The target was CopC, a periplasmic copper-binding protein from Alphaproteobacteria. Its site comprised two neighbouring stretches of strand and loop, where exposed hydrophobic side chains lay among charged ones and backbone groups were available for hydrogen bonding. The binder was a nanobody, and both chains are numbered sequentially, without an antibody numbering scheme. All structures and outcomes came from computation, not from experiment.

Target sequence: MRRVFVSAAAALLVVAGAANAHPKLVSATPATNATVAKPARVTLRFSEKLMPKFSGADLMMTGMNGMKHAPMKVASAATVAPDGRTLVITPKSPLGAGTYSVAWHVVSADTHRITGNHAFAVK

Starting nanobody: EVQLVESGGGLVQTGDSLRLSCAASGSISSDDLMAWFRQAPGKQRELVARVELYDDTHYADFAKVRFTISRDTAKQTVYLQMSSLRPEDTAVYYCAVISRYPDYWGQGTQVTVSS

Predicted structure:
Amino acid sequence: MRRVFVSAAAALLVVAGAANAHPKLVSATPATNATVAKPARVTLRFSEKLMPKFSGADLMMTGMNGMKHAPMKVASAATVAPDGRTLVITPKSPLGAGTYSVAWHVVSADTHRITGNHAFAVK
Amino acid sequence: EVQLVESGGGLVQTGDSLRLSCAASGSISSDDLMAWFRQAPGKQRELVARVELYDDTHYADFAKVRFTISRDTAKQTVYLQMSSLRPEDTAVYYCAVISRYPDYWGQGTQVTVSS
């Protein structure tokens, strides 16, 4: 019996910030460093609305067969969801088993840019 | 290479007006935003105003009534007209060009508003 408890510990405190707060990554699926089967997409939810034109991401495969390798770009599209706060990264083809990283960059509606990386694995 | 040079800052008194200018050297896209930010001592940098394609503008709430952003596209220059200045407007004002990626920033110009 396997319990896949994605702990509520990934539900970080959302700082409903002052009008001048920078956007922050609030949650992600797959969760940070999670191992998942056959994800159809990666979603990154931010604390503020995003400007779609200036927001995007690259998906990289960083390892296979238990071995790390130089990052290899994976064909994908990044779009902002209708809620205006979620960056959705959709691979062009199903993801194979391995380790992955998303290099993202977003701009909030109040024109603040942040960047980051989000890692996960596929079994 | 894009360089941004701000000018027009200085020491003024409450109620005065100032006009900041920022000229971009090098090529920027007509799709890019030009914007003014400010950073007061001990505070995070915050948007003052931005101007988008076709001169669409957006202002922070504190700036909506007292400040006006505009640009001269031919000169690649953005302006910030500040009126009715208050001591809380004291900050370093930064010019920025926000592109698809990366962004460009000036070194900043100090505005100090005395009582």

In the starting model, CDR1 of the binder met target Met51, Lys53 and Phe54, while the framework and CDR2 covered the target stretch from Ala109 to His112. CDR3 ran alongside target Arg113 and also reached Lys53, Phe54, His105 and Thr115. Each round introduced mutations into the parent sequence, meaning the best nanobody up to that point.

Round 1 tested p.Asp31Arg/p.Leu33Ile/p.Ser99Phe/p.Arg100His, which scored below the parent sequence. Binder Asp31 and Arg100 had hydrogen-bonded to target Lys53, Leu33 had rested on target Met51 and Phe54, and the backbone at 99 and 100 had bonded to target Arg113. The variant could not be placed reliably, and no single mutation could be blamed.

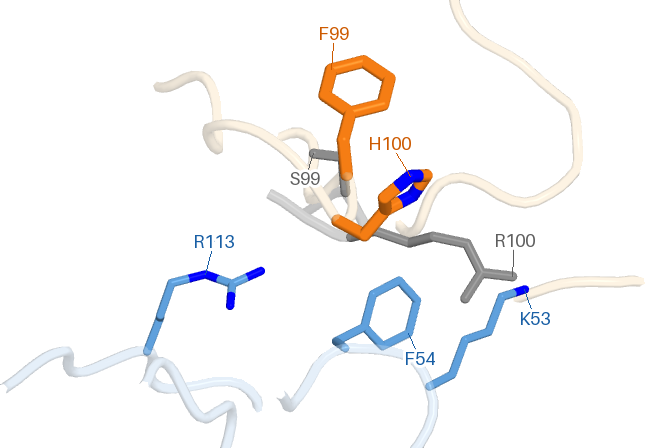
The p.Ser99Phe/p.Arg100His mutations are overlaid on the parent pose near target Lys53, Phe54 and Arg113, with old side chains gray, new ones orange and target residues blue. Only one of the repeated predictions is pictured each time, with dashes for its possible hydrogen bonds; the discussion ignores those that don't recur across predictions.

In round 2, p.Ile98Leu gave a poorer predicted binder. The CDR3 isoleucine had lain against target Phe54, and with leucine the binding arrangement became uncertain. Since the two are isomers of similar hydrophobicity, the position of the side-chain branch probably mattered.

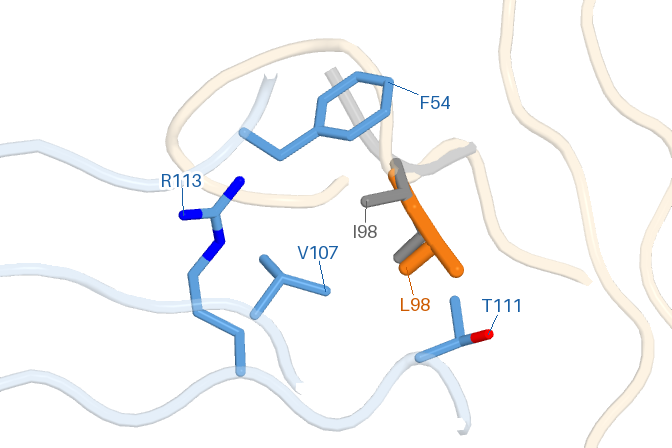
The p.Ile98Leu mutation is overlaid on the parent pose beside target Phe54, Val107, Thr111 and Arg113.

Round 3 took p.Ser99Phe alone, and it scored below the parent sequence. Binder Ser99 had made a backbone hydrogen bond to target Arg113. Phenylalanine has the same backbone groups, so its bulk may have disturbed the lie of CDR3, although no dependable model emerged to confirm this.

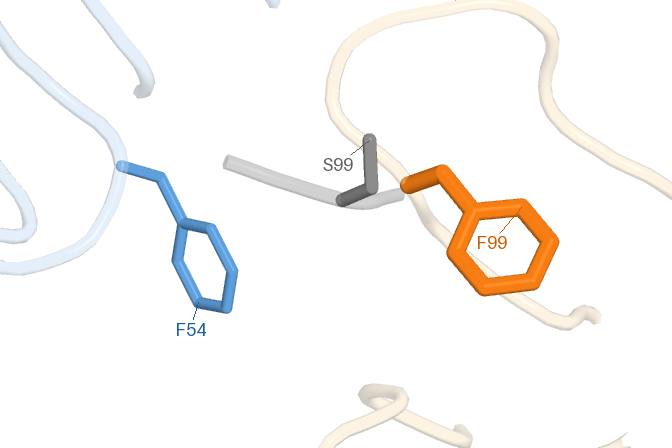
The p.Ser99Phe mutation is shown with target Phe54.

With p.Leu33Phe, round 4 produced a poorer predicted binder. Leucine at this CDR1 position had fitted against the hydrophobic pair of target Met51 and Phe54. The variant's placement was unresolved, but a larger, rigid ring plausibly suited that space less well.

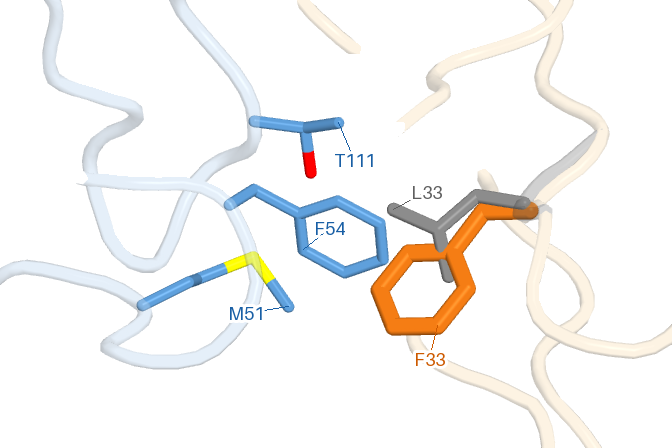
The p.Leu33Phe mutation is superimposed on the parent pose near target Met51, Phe54 and Thr111.

Round 5 introduced p.Tyr101Glu and scored below the parent sequence. The CDR3 tyrosine had leaned on target His105, Arg113 and Thr115. Glutamate could in principle pair with that arginine, yet no convincing complex formed, suggesting that a negative charge was a poor exchange for the ring's broad surface.

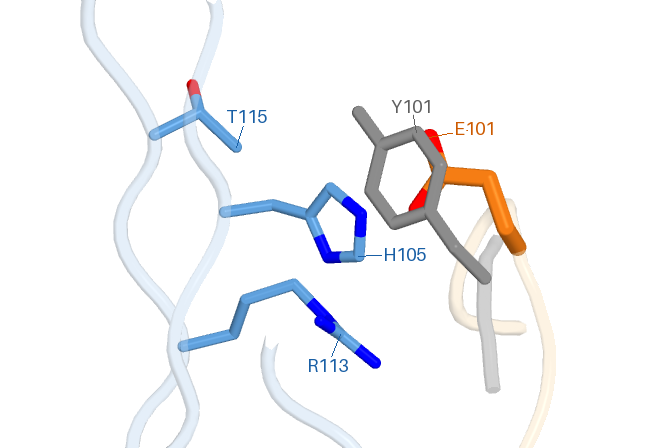
The p.Tyr101Glu mutation is overlaid on the parent pose with target His105, Arg113 and Thr115.

The mutation in round 6, p.Arg50Tyr, made a poorer predicted binder. This CDR2 arginine had pressed against target Met51 and Thr111 while hydrogen-bonding to Thr111 and the backbone of Ala109. Tyrosine presumably could not reproduce that mix of flexible reach and hydrogen-bond donors, though its own contacts could not be established.

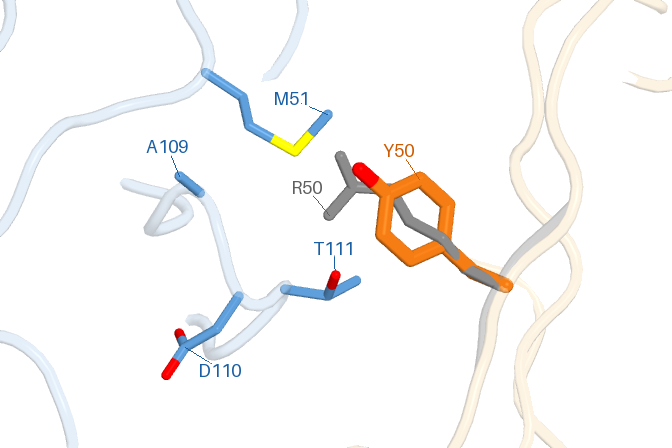
The p.Arg50Tyr mutation is set on the parent pose beside target Met51, Ala109, Asp110 and Thr111.

Round 7 combined p.Asp31Glu/p.Arg100Glu/p.Tyr101Phe/p.Asp103Glu and scored about level with the parent sequence, which was retained. Binder Glu31 gained a salt bridge to target Lys53, and Glu100 contacted target Phe54 and His105, hydrogen-bonding to the latter. Meanwhile, binder Phe101 exchanged the tyrosine's packing for a backbone bond to target Arg113, which lost its salt bridge to binder position 103 and its bond to Ser99. Gains and losses may have cancelled.

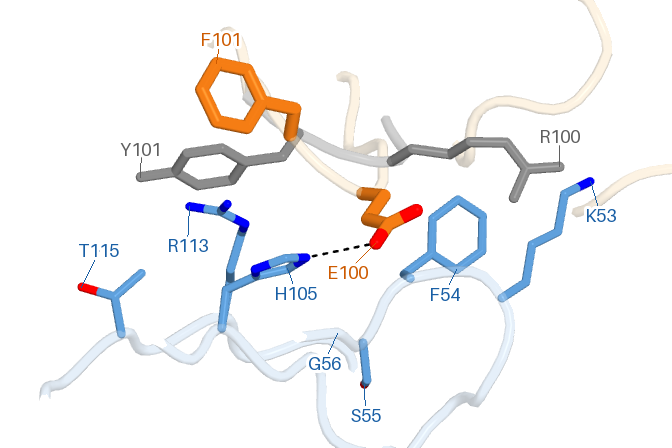
The p.Arg100Glu/p.Tyr101Phe mutations are shown among target Lys53, Phe54, Ser55, Gly56, His105, Arg113 and Thr115.

In round 8, p.Pro102Ala scored above the parent sequence and was carried forward. The proline had made no lasting target contact, alanine only grazed target Arg113, and binder Tyr101 lost its packing against target Arg113 and Thr115. These contacts did not explain the gain. Removing proline frees a backbone NH and relaxes the chain, which may have helped CDR3 settle.

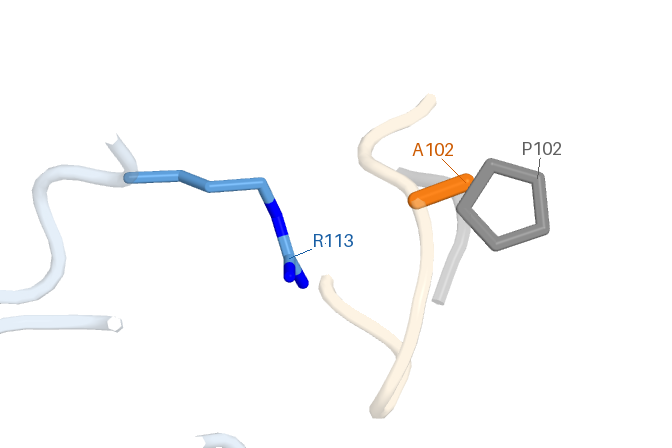
The p.Pro102Ala mutation is shown beside target Arg113.

Round 9 tested p.Arg50Thr, a far poorer predicted binder for which no reliable complex emerged. Threonine was probably too short to span target Met51, Thr111 and the Ala109 backbone as arginine had. Taken with the tyrosine result, this suggested that neither bulk nor a hydroxyl could replace arginine here.

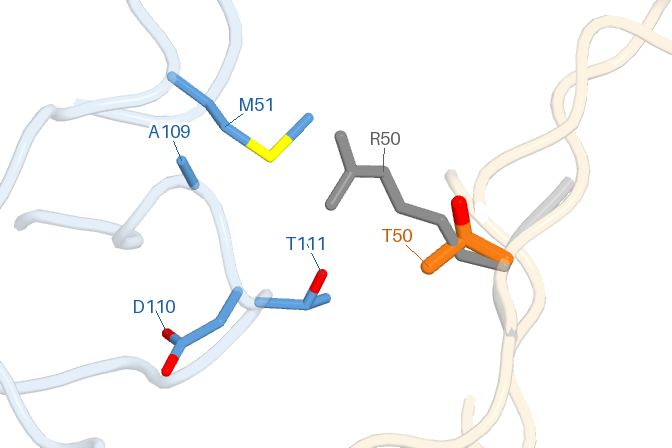
The p.Arg50Thr mutation is overlaid on the parent pose near target Met51, Ala109, Asp110 and Thr111.

With p.Arg100Tyr, round 10 yielded a better predicted binder, which became the parent sequence. In the preceding model, binder Arg100 had hydrogen-bonded to the backbone of target Lys53 and Ser55. Tyrosine instead lay against target Phe54, Ser55 and His105, keeping the backbone bonds to His105 and Arg113. A neutral ring seemed to suit this partly aromatic patch better than a positive charge near the target's lysine and arginine.

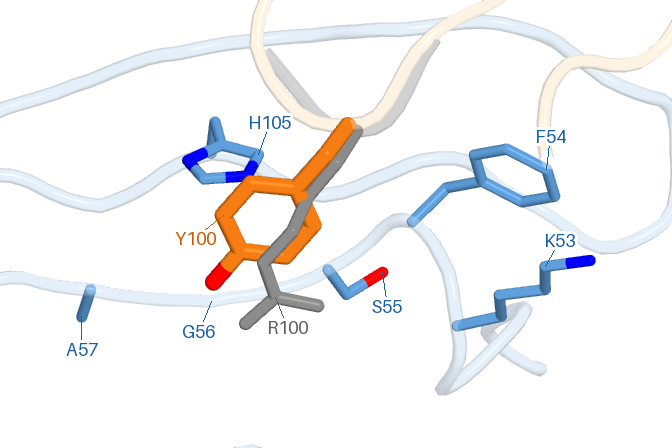
The p.Arg100Tyr mutation is shown with target Lys53, Phe54, Ser55, Gly56, Ala57 and His105, the old binder overlaid on the new pose.

Round 11 introduced p.Asp32Asn/p.His58Lys/p.Ser99Thr/p.Asp103Thr, which scored above the parent sequence and replaced it. In CDR2, histidine had only brushed target Ala109, whereas the longer, positive lysine bonded to its backbone and formed a salt bridge with target Asp110. Binder Thr103 held target Arg113 by a hydrogen bond in place of a salt bridge, Thr99 kept its backbone bond there, and Asn32 stayed at the fringe of target Phe54.

Elsewhere, binder Glu52 gained a salt bridge to target Lys53 and Ile98 gained packing against target Phe54, while Leu33 lost contact with target Thr111. The benefit could not be assigned to any one mutation.

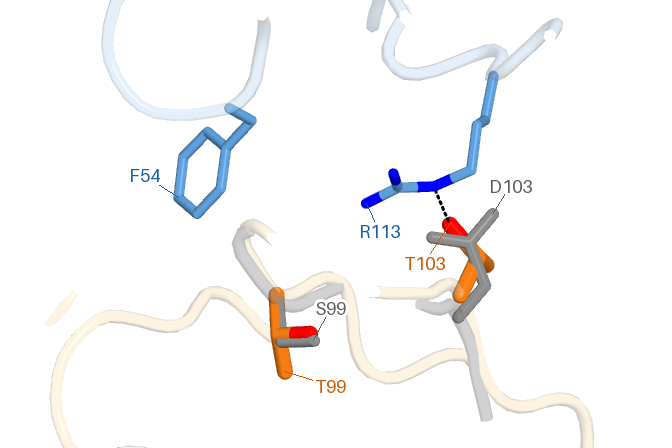
The p.Ser99Thr/p.Asp103Thr mutations are shown with target Phe54 and Arg113.

In round 12, p.Glu52Phe scored below the parent sequence. The new CDR2 ring lay against target Lys53 and Phe54, but the salt bridge to Lys53 disappeared, as did a backbone bond between binder Ala102 and target Arg113. Added hydrophobic contact apparently did not repay those polar losses.

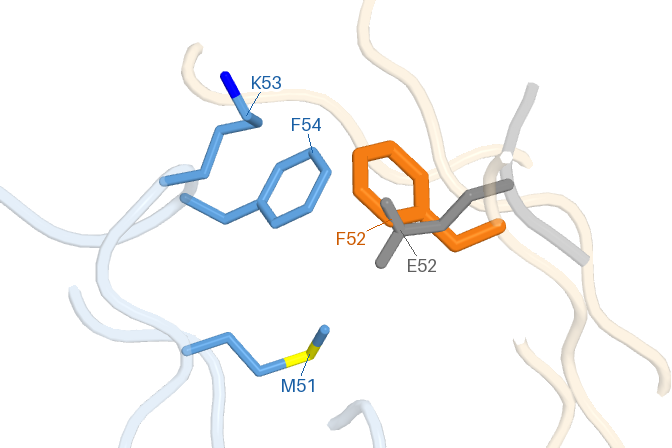
The p.Glu52Phe mutation is shown near target Met51, Lys53 and Phe54.

Round 13 made p.Asn32Gln, and the result was a far poorer predicted binder. Both amides only skimmed target Phe54. However, binder Asp31 and Glu52 lost their salt bridges to target Lys53, and Ile98 came away from target Phe54, although Tyr101 gained a backbone bond to target Arg113. The extra methylene may have shifted the surrounding loops, showing how a residue with little direct contact could still matter.

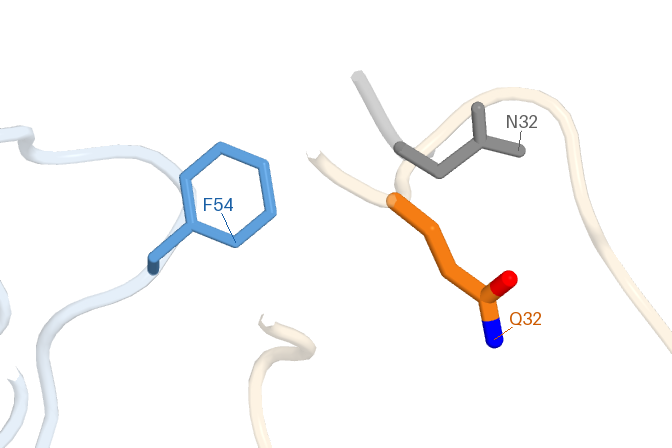
The p.Asn32Gln mutation is shown beside target Phe54.

The round 14 variant, p.Ile98Val/p.Thr99Tyr/p.Tyr100Asn/p.Tyr101Trp, scored far below the parent sequence. This CDR3 segment had covered target Phe54, Gly56, His105, Val107 and Thr111 and made backbone bonds to His105 and Arg113. Afterwards, no trustworthy placement was found. Losing the ring at binder position 100 and adding one at 99 were plausible causes given earlier rounds, but the effects were inseparable.

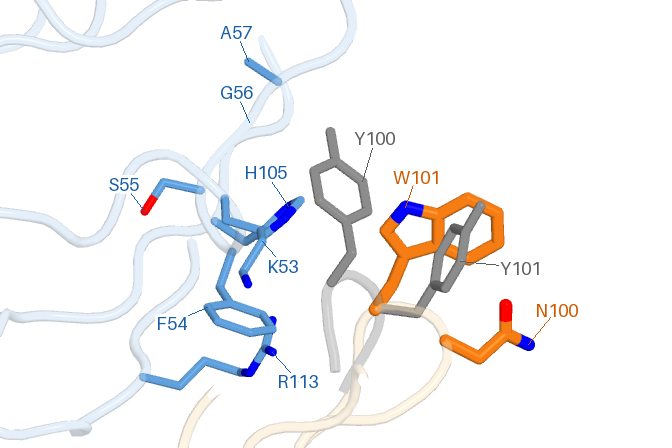
The p.Tyr100Asn/p.Tyr101Trp mutations are overlaid on the parent pose among target Lys53, Phe54, Ser55, Gly56, Ala57, His105 and Arg113.

Round 15 tested p.Tyr101Phe, which scored about the same as the parent sequence and was not adopted. Either ring made only glancing contact with target Arg113, and binder Asp31 lost its packing against target Lys53 without evident cost. The tyrosine hydroxyl therefore appeared dispensable.

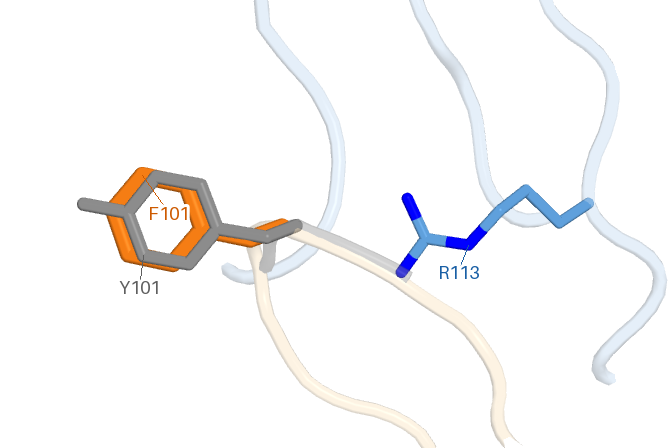
The p.Tyr101Phe mutation is shown next to target Arg113.

In round 16, p.Ile98Val alone gave a better predicted binder and was carried forward. Valine kept the contacts with target Phe54 and Val107 but gave up Thr111, which binder Leu33 now reached again. Unlike leucine, valine retains isoleucine's branch next to the backbone, and its smaller size may have let the hydrophobic cluster close more comfortably. The accompanying mutations in round 14 had hidden this potential.

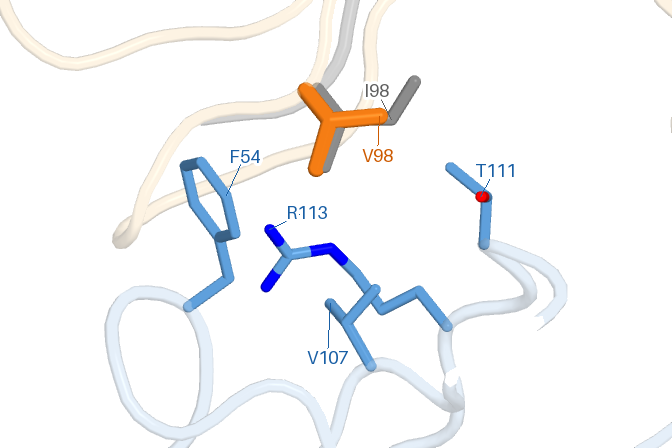
The p.Ile98Val mutation is shown with target Phe54, Val107, Thr111 and Arg113.

Round 17 combined p.Asp31Ala/p.Arg50His/p.Lys58Arg/p.Val98Ile and scored far below the parent sequence. Binder Ala31 could not form the salt bridge to target Lys53, and His50 kept target Met51 and the bond to Thr111 but missed the Ala109 backbone. Binder Arg58 reached that backbone yet lost the salt bridge to target Asp110, while Ile98 again took over target Thr111 from binder Leu33. The reversal at 98 probably contributed, along with the lost polar contacts, in unknown shares.

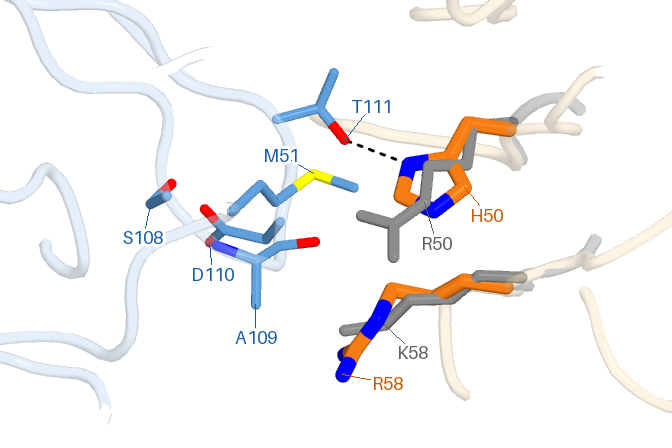
The p.Arg50His/p.Lys58Arg mutations are shown near target Met51, Ser108, Ala109, Asp110 and Thr111.

The best design overall came from round 16 and carried p.Asp32Asn/p.His58Lys/p.Ile98Val/p.Ser99Thr/p.Arg100Tyr/p.Pro102Ala/p.Asp103Thr. It was a far better predicted binder than the starting nanobody, and its interface was modelled with confidence.

Final nanobody: EVQLVESGGGLVQTGDSLRLSCAASGSISSDNLMAWFRQAPGKQRELVARVELYDDTKYADFAKVRFTISRDTAKQTVYLQMSSLRPEDTAVYYCAVVTYYATYWGQGTQVTVSS

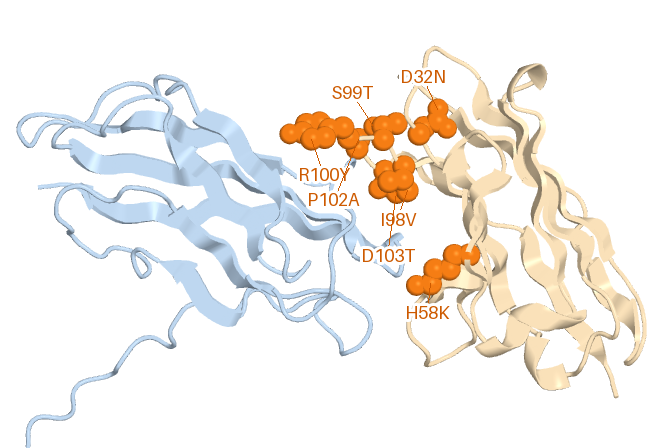
The whole final complex is shown with the target pale blue, the binder pale orange and the side chains that differ from the start as orange spheres.

The predictions favored a binder that covered target Met51, Phe54, Val107 and Thr111 with modest aliphatic side chains, Leu33 and Val98, and laid an aromatic Tyr100 against target Phe54 and His105. They also favored a CDR3 backbone able to bond to target Arg113, with a small residue at 99 and alanine over proline at 102. Binder Thr103 added a hydrogen bond there, and position 101 accepted tyrosine or phenylalanine. Framework Phe37, Arg45 and Leu47 met target Asp110 to His112 but were never varied.

Around that centre, the preferred models placed acidic Asp31 and Glu52 against target Lys53, Arg50 against target Ala109 and Thr111, and Lys58 against target Asp110, although binder positions 31, 58 and 103 were changed only in combinations. On the binder, the predictions argued against replacing Arg50, putting phenylalanine at 33, 52 or 99, using leucine at 98 or glutamate at 101, and lengthening Asn32 to glutamine.